Q: The target is a peptidase A2 domain-containing protein from Bacillota.

Target sequence: MKIRLENGLPIVSLRIEYRDKKIELDNVLIDTGSSNTIIDADLAGDVGIEIDPIKGKAKRMYGVGGESELCYEQPVSRLKIDSKILEEFRLQLGITRETYGFDAILGSDYFISQKSIIDYKTYSIK

Starting nanobody: QVQLVESGGGLVQAGGSLRLSCAASGSISRLAIRGWYRQAPGKQRELVAAIVITSPPKYADSVKGRFTLSRDNAKNTVYLQMNSLKPEDTAVYYCNVQTLEDYWGQGTQVTVSS

Folding the sequences together gives this model.
């Protein structure tokens, strides 16, 4: 992944694949200050990741100004982000585009699980 | 603050139909899970049907193919169309809005006579 700075924030583009569908997300915030990864609920729905009224658990999503919003957390199997296959991933689904203008937020859970290196010298995620 | 007003319950013969409505007042996240639960005398409250913004409705196995959950976002209302009613569908039906807090209606009685 290549990092772009937008208003001082680290932004990436990435592809989400789930089952037989894929979508490109162009405005994804890198946020190691978040323990959780969130994909916008509408965009996730476009690739077939839907909020499950039974398995989904309501959670607070905290934004940059300390404001909180409703999101749902649920297990998602075989989520592919670019080349990385997440066999079982606890994903949050929220209204990040309307609330913050981001298509998704990659949190520490993703980077720890993938043993990623965030390199601000080369502006890349390895 | 969310307030829920249910309507459409009543007495109906087996094989008949009823349509329940649940109008909500106040601001509700568009991610809220909205649905219906029911409770028969001596039994625990059980999920009947639920819907969320990006998904087809989910139904309890006992009502699949007979009940249809729908919504009218302009009126902030969800509907439960209940067809082919059976005596075992007799219960108090509660509408529900689930966010970080649960909001419940007061309940509407549905009685299905044989």
């Amino acid at each position: 992944m290549k990092i772009r700075l937008e208003n001082g924030l680290p932004i990436v583009s990435l592809r989400i694949e789930y089952r037989d569908k894929k979508i490109e997300l162009d405005n994804v915030l890198i946020d190691t200050g978040s323990s959780n990864t969130i994909i916008d609920a509408d965009l996730a729905g476009d690739v077939g990741i839907e909020i499950d009224p039974i398995k989904g658990k309501a959670k607070r999503m905290y934004g940059v100004g300390g404001e909180s919003e409703l999101c749902y957390e649920q297990p998602v199997s075989r989520l592919k982000i670019d080349s990385k296959i997440l066999e079982e991933f606890r994903l949050q689904l929220g209204i990040t585009r309307e609330t913050y203008g981001f298509d998704a937020i990659l949190g520490s859970d993703y980077f720890i699980s993938q043993k990623s290196i965030i390199d601000y010298k080369t502006y890349s995620i390895k | 603050q969310v307030q829920l007003v249910e309507s459409g319950g009543g007495l109906v013969q087996a094989g008949g139909s009823l349509r329940l409505s649940c109008a909500a007042s106040g601001s509700i996240s568009r991610l809220a899970i909205r649905g219906w639960y029911r409770q028969a005398p001596g039994k625990q409250r059980e999920l009947v049907a639920a819907i969320v913004i990006t998904s087809p409705p989910k139904y309890a196995d006992s009502v699949k193919g007979r009940f249809t959950l729908s919504r009218d976002n302009a009126k902030n209302t969800v509907y439960l169309q209940m067809n082919s009613l059976k005596p075992e569908d007799t219960a108090v039906y509660y509408c529900n809005v689930q966010t970080l807090e649960d909001y419940w209606g007061q309940g509407t009685q549905v009685t299905v006579s044989s």

A: All structures and binding outcomes here are predictions, with no experimental measurements behind them.

Q: What happens with T to P at position 54 and S to V at position 55, in the nanobody's CDR2?

A: The pair is expected to reduce affinity. Originally, T54 touches target D42 and S55 touches target E50. The mutant cannot be placed reliably, so its contacts offer no explanation.

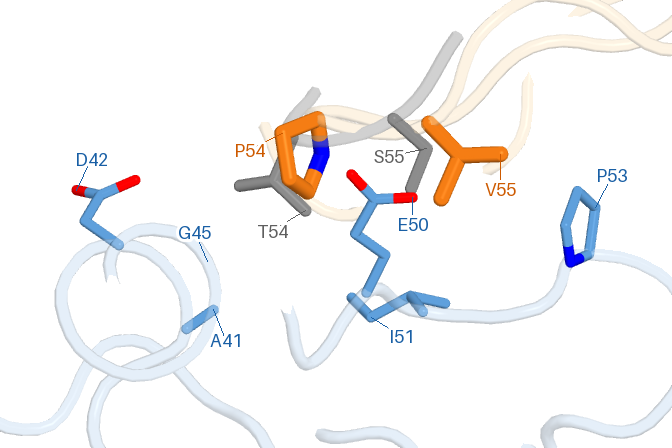
Substitutions at 54 and 55, old side chains gray and new orange, with target residues including D42 and E50 in blue. Only one of the repeated predictions is pictured each time, with dashes for its possible hydrogen bonds; the discussion ignores those that don't recur across predictions.

Q: And L to I at position 100, in CDR3?

A: Predicted binding is essentially unchanged. Either isomer rests against target A58, K59, R60 and L70, suggesting some tolerance of shape.

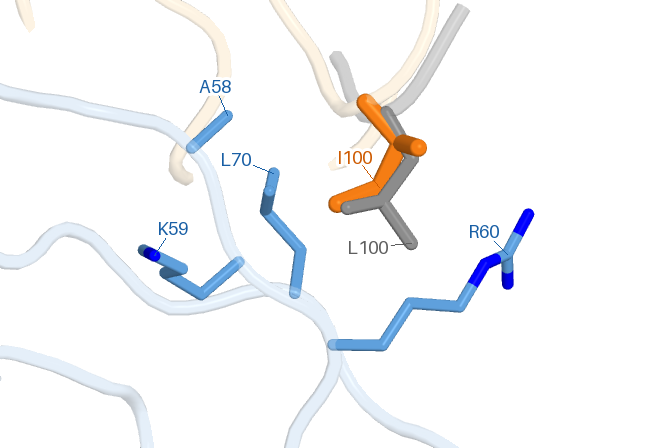
Isoleucine at 100 with target A58, K59, R60 and L70.

Q: What about R to S at position 30 and L to N at position 31 in CDR1, with I to V at position 53 in CDR2?

A: The calculation disfavors this mutant. S30 gives up salt bridges to target D42 and E98. N31 hydrogen-bonds to the target's L70 backbone but loses packing against Y72 and G94, while V53 makes no lasting contact. The losses probably outweigh the new bonding.

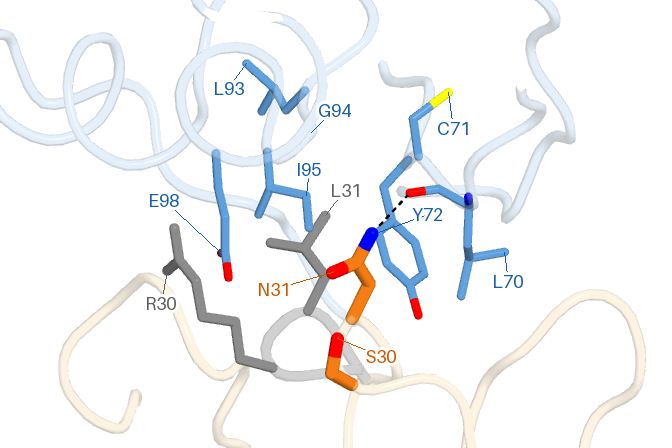
Substitutions at 30 and 31 with target L70, Y72, I95 and E98.

Q: L to V at position 31, I to L at position 33 and T to I at position 99?

A: The modelled interaction gets much weaker. In the reference, the best design so far, L31 and I33 of CDR1 both meet target Y72, and T99 of CDR3 meets target L70. The mutant's placement is uncertain, leaving the cause open.

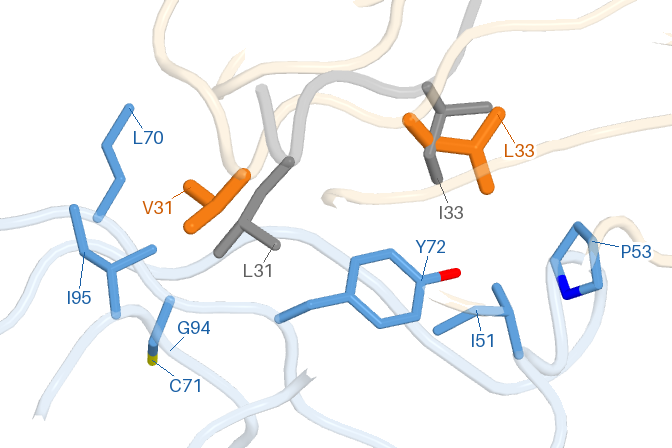
Substitutions at 31 and 33 with target P53, Y72 and I95.

Q: R to K at position 30, I to Q at position 33 and S to D at position 55?

A: These are predicted to diminish binding sharply, and no dependable bound structure emerges. Possibly glutamine is too polar for target P53 and Y72, aspartate repels target E50, or lysine cannot reproduce arginine's salt bridges.

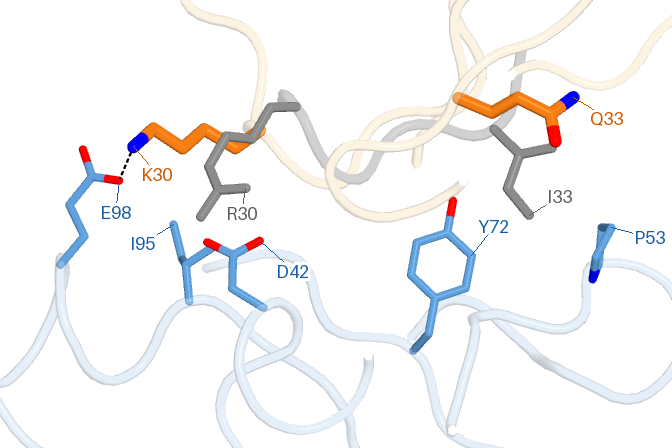
Substitutions at 30 and 33 with target D42, P53, Y72 and E98.

Q: How does T to S at position 99 fare?

A: Expected affinity stays about level. Without threonine's methyl group, the residue only grazes target L70, so that packing seems dispensable.

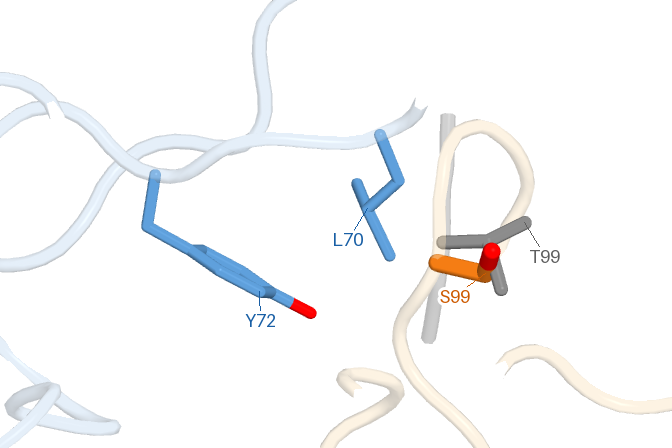
Serine at 99 with target L70 and Y72.

Q: And I to L at position 33 with T to I at position 99?

A: The calculation strongly disfavors them, even with binder L31 intact. The original residues lie against target P53, Y72 and L70, but where their replacements sit is unresolved.

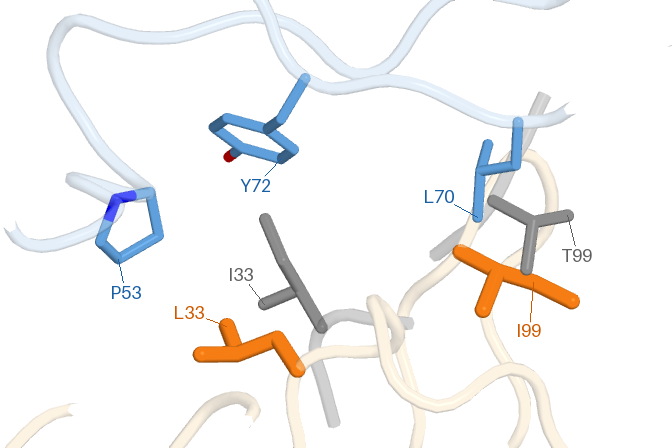
Substitutions at 33 and 99 with target P53, L70 and Y72.

Q: What if I to L at position 33 accompanies S to P at position 29?

A: Modelled binding holds about steady. P29 settles against target L70, and L33 retains contact with target P53 and Y72. This points toward isoleucine at 99 as the previous mutant's problem, although proline could be masking a cost of L33.

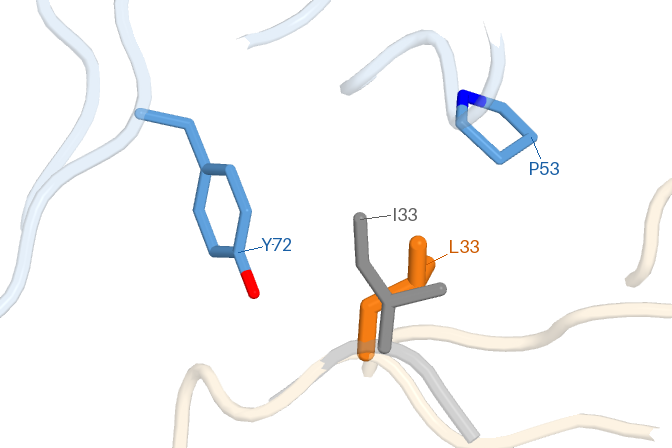
Leucine at 33 with target P53 and Y72.

Q: A to S at position 32, in CDR1?

A: The calculation shows no clear preference. Either residue merely brushes target L70 and Y72, and the hydroxyl finds no target partner. The starting nanobody remains the reference.

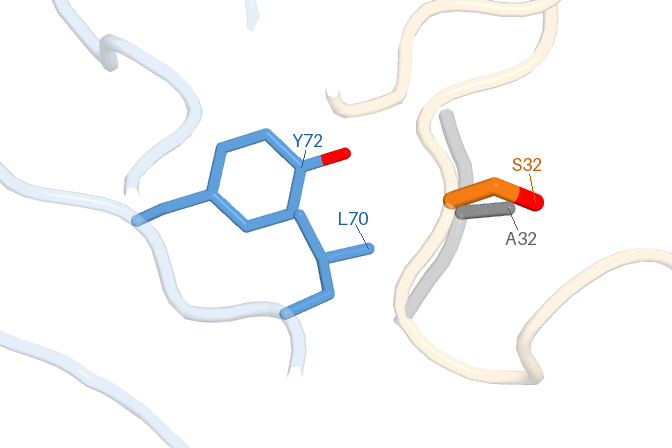
Serine at 32 with target L70 and Y72.

Q: S to F at position 29 and T to R at position 54?

A: This pair is predicted to boost binding, and the mutant becomes the reference. Where serine hardly reached target L70, F29 lies against L70, Y72 and I95. R54 replaces simple contact with salt bridges to target D42 and D46, plus a hydrogen bond to the D42 backbone. A ring on a hydrophobic patch and a positive charge beside an acidic helix could each contribute.

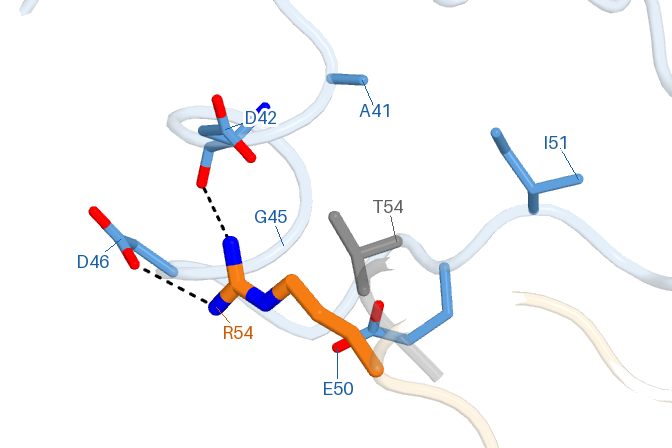
Arginine at 54 with target D42, G45 and D46.

Q: What about R to K at position 30 with I to V at position 33?

A: They are expected to reduce affinity greatly. K30 loses the salt bridges to target D42 and E98, and the smaller V33 no longer reaches target I51 or G56. Reach and shape seem to matter beyond charge and hydrophobicity.

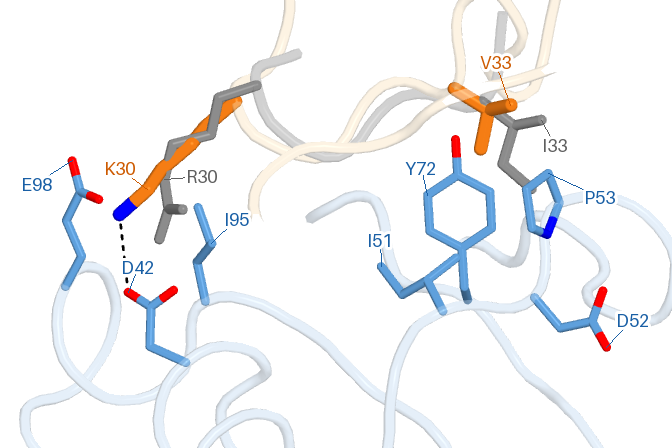
Substitutions at 30 and 33 with target D42, I51, Y72 and E98.

Q: I to G at position 53, P to T at position 56 and Q to R at position 98?

A: The modelled interaction gets stronger, and all three carry forward. In CDR3, Q98's backbone bond to target Y72 gives way to hydrogen bonds from R98 to the backbone of target P53, I54 and G56. Arginine's long side chain plausibly suits that loop's carbonyls. G53 and T56 make little or no contact, but might help by reshaping CDR2.

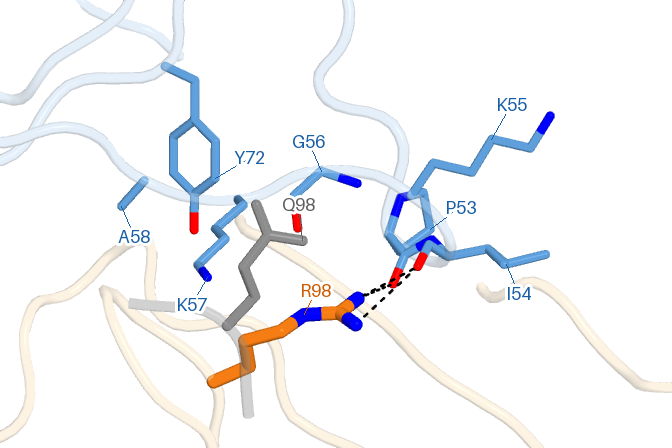
Arginine at 98 with target P53, I54 and G56.

Q: And I to F at position 33 with R to K at position 98?

A: Predicted binding diminishes steeply. K98 loses arginine's hydrogen bonds to the target loop, and F33 stops packing against target G56 and Y72. The ring may be too bulky, though the effects cannot be separated.

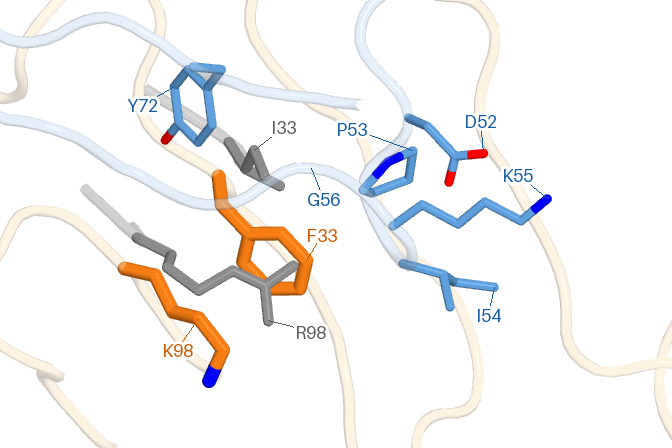
Substitutions at 33 and 98 with target P53, I54, G56 and Y72.

Q: I to W at position 51, G to M at position 53 and R to S at position 54?

A: This CDR2 mutant is heavily disfavored by the calculation. S54 forfeits the salt bridges to target D42 and D46, a likely cost, and the bulky W51 and M53 supply no stable contact in return.

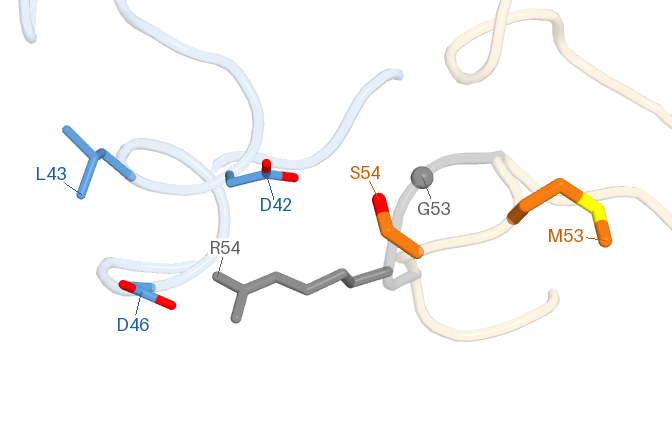
Substitutions at 53 and 54 with target D42 and D46.

Q: F to M at position 29, L to S at position 31 and T to D at position 99?

A: A large reduction in affinity is expected. The reference's F29 and L31 together cover target A41, L70, G94 and I95. Losing hydrophobic cover may matter, but the mutant's orientation is too uncertain to tell.

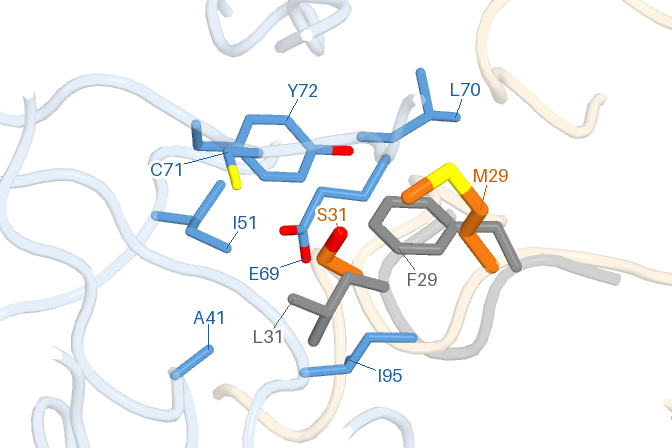
Substitutions at 29 and 31, overlaid on the reference pose, with target A41, L70 and I95.

Q: How about L to I at position 31, I to H at position 51 and R to S at position 54?

A: The modelled interaction becomes far weaker, with no trustworthy arrangement of the complex. Serine removes the charge facing target D42 and D46, and isoleucine's branching may fit poorly against target G94 and I95.

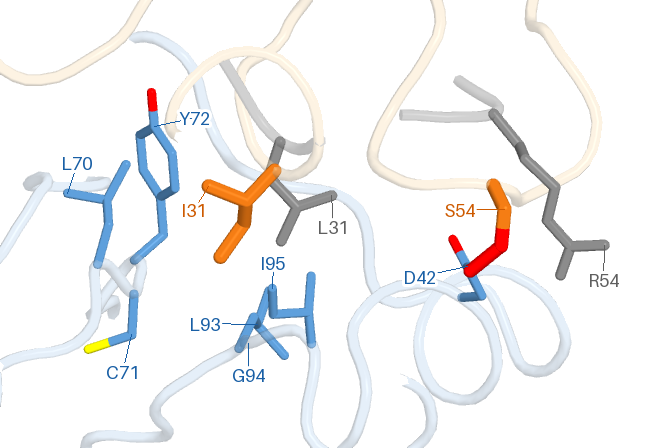
Substitutions at 31 and 54 with target D42, G94 and I95.

Q: S to G at position 55?

A: This substitution is expected to enhance affinity and joins the reference. Like serine, glycine only skims target E50, but neighboring binder T56 now hydrogen-bonds to E50 through its backbone and side chain. Glycine's flexibility probably lets the loop adjust.

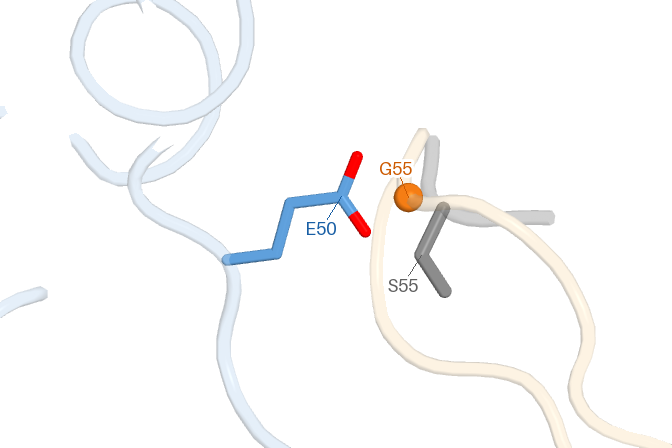
Glycine at 55 with target E50.

Q: L to R at position 31 and R to L at position 98?

A: The exchange is predicted to diminish binding severely. No credible pose is found, but arginine presumably suits the nonpolar site at target A41, G94 and I95 poorly, and leucine's side chain cannot hydrogen-bond to the target loop.

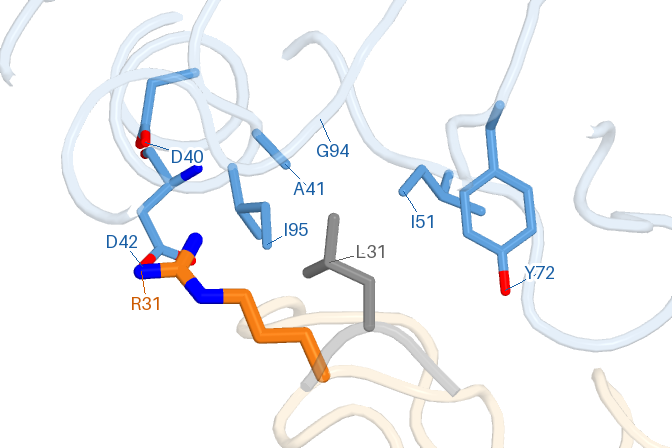
Arginine at 31, overlaid on the reference pose, with target A41, G94 and I95.

Q: Which design is best overall?

A: The nanobody carrying F29, G53, R54, G55, T56 and R98, which is predicted to bind far more strongly than the start.

Its sequence: QVQLVESGGGLVQAGGSLRLSCAASGSIFRLAIRGWYRQAPGKQRELVAAIVGRGTPKYADSVKGRFTLSRDNAKNTVYLQMNSLKPEDTAVYYCNVRTLEDYWGQGTQVTVSS

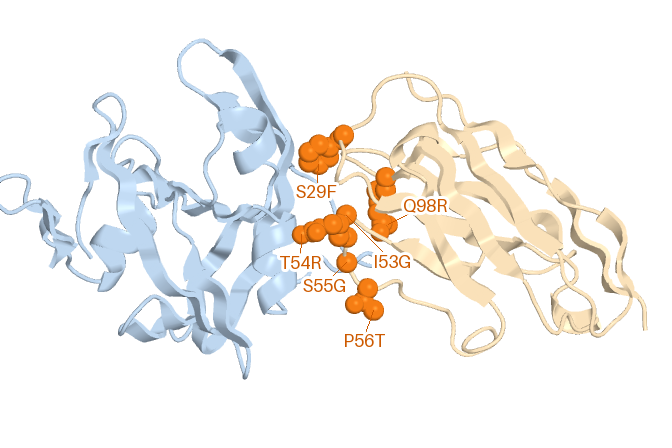
The final complex, target pale blue and binder pale orange, with side chains changed from the start as orange spheres.

Q: What does this target want from a binder?

A: The predictions favor hydrophobic CDR1 packing supported by arginines. Binder F29, L31 and I33 cover the target surface around P53, L70, Y72 and I95, while binder position 100 accepts leucine or isoleucine. Binder R30 pairs with target D42 and E98, binder R54 with target D42 and D46, and binder R98 with the backbone of target P53, I54 and G56. Glycine at 55 appears to help binder T56 reach target E50.

The calculations disfavor mutants that replace those arginines, even with lysine, change L31, put glutamine, valine or phenylalanine at 33, or put isoleucine or aspartate at 99. These warnings all come from combined substitutions, so each position's share remains uncertain.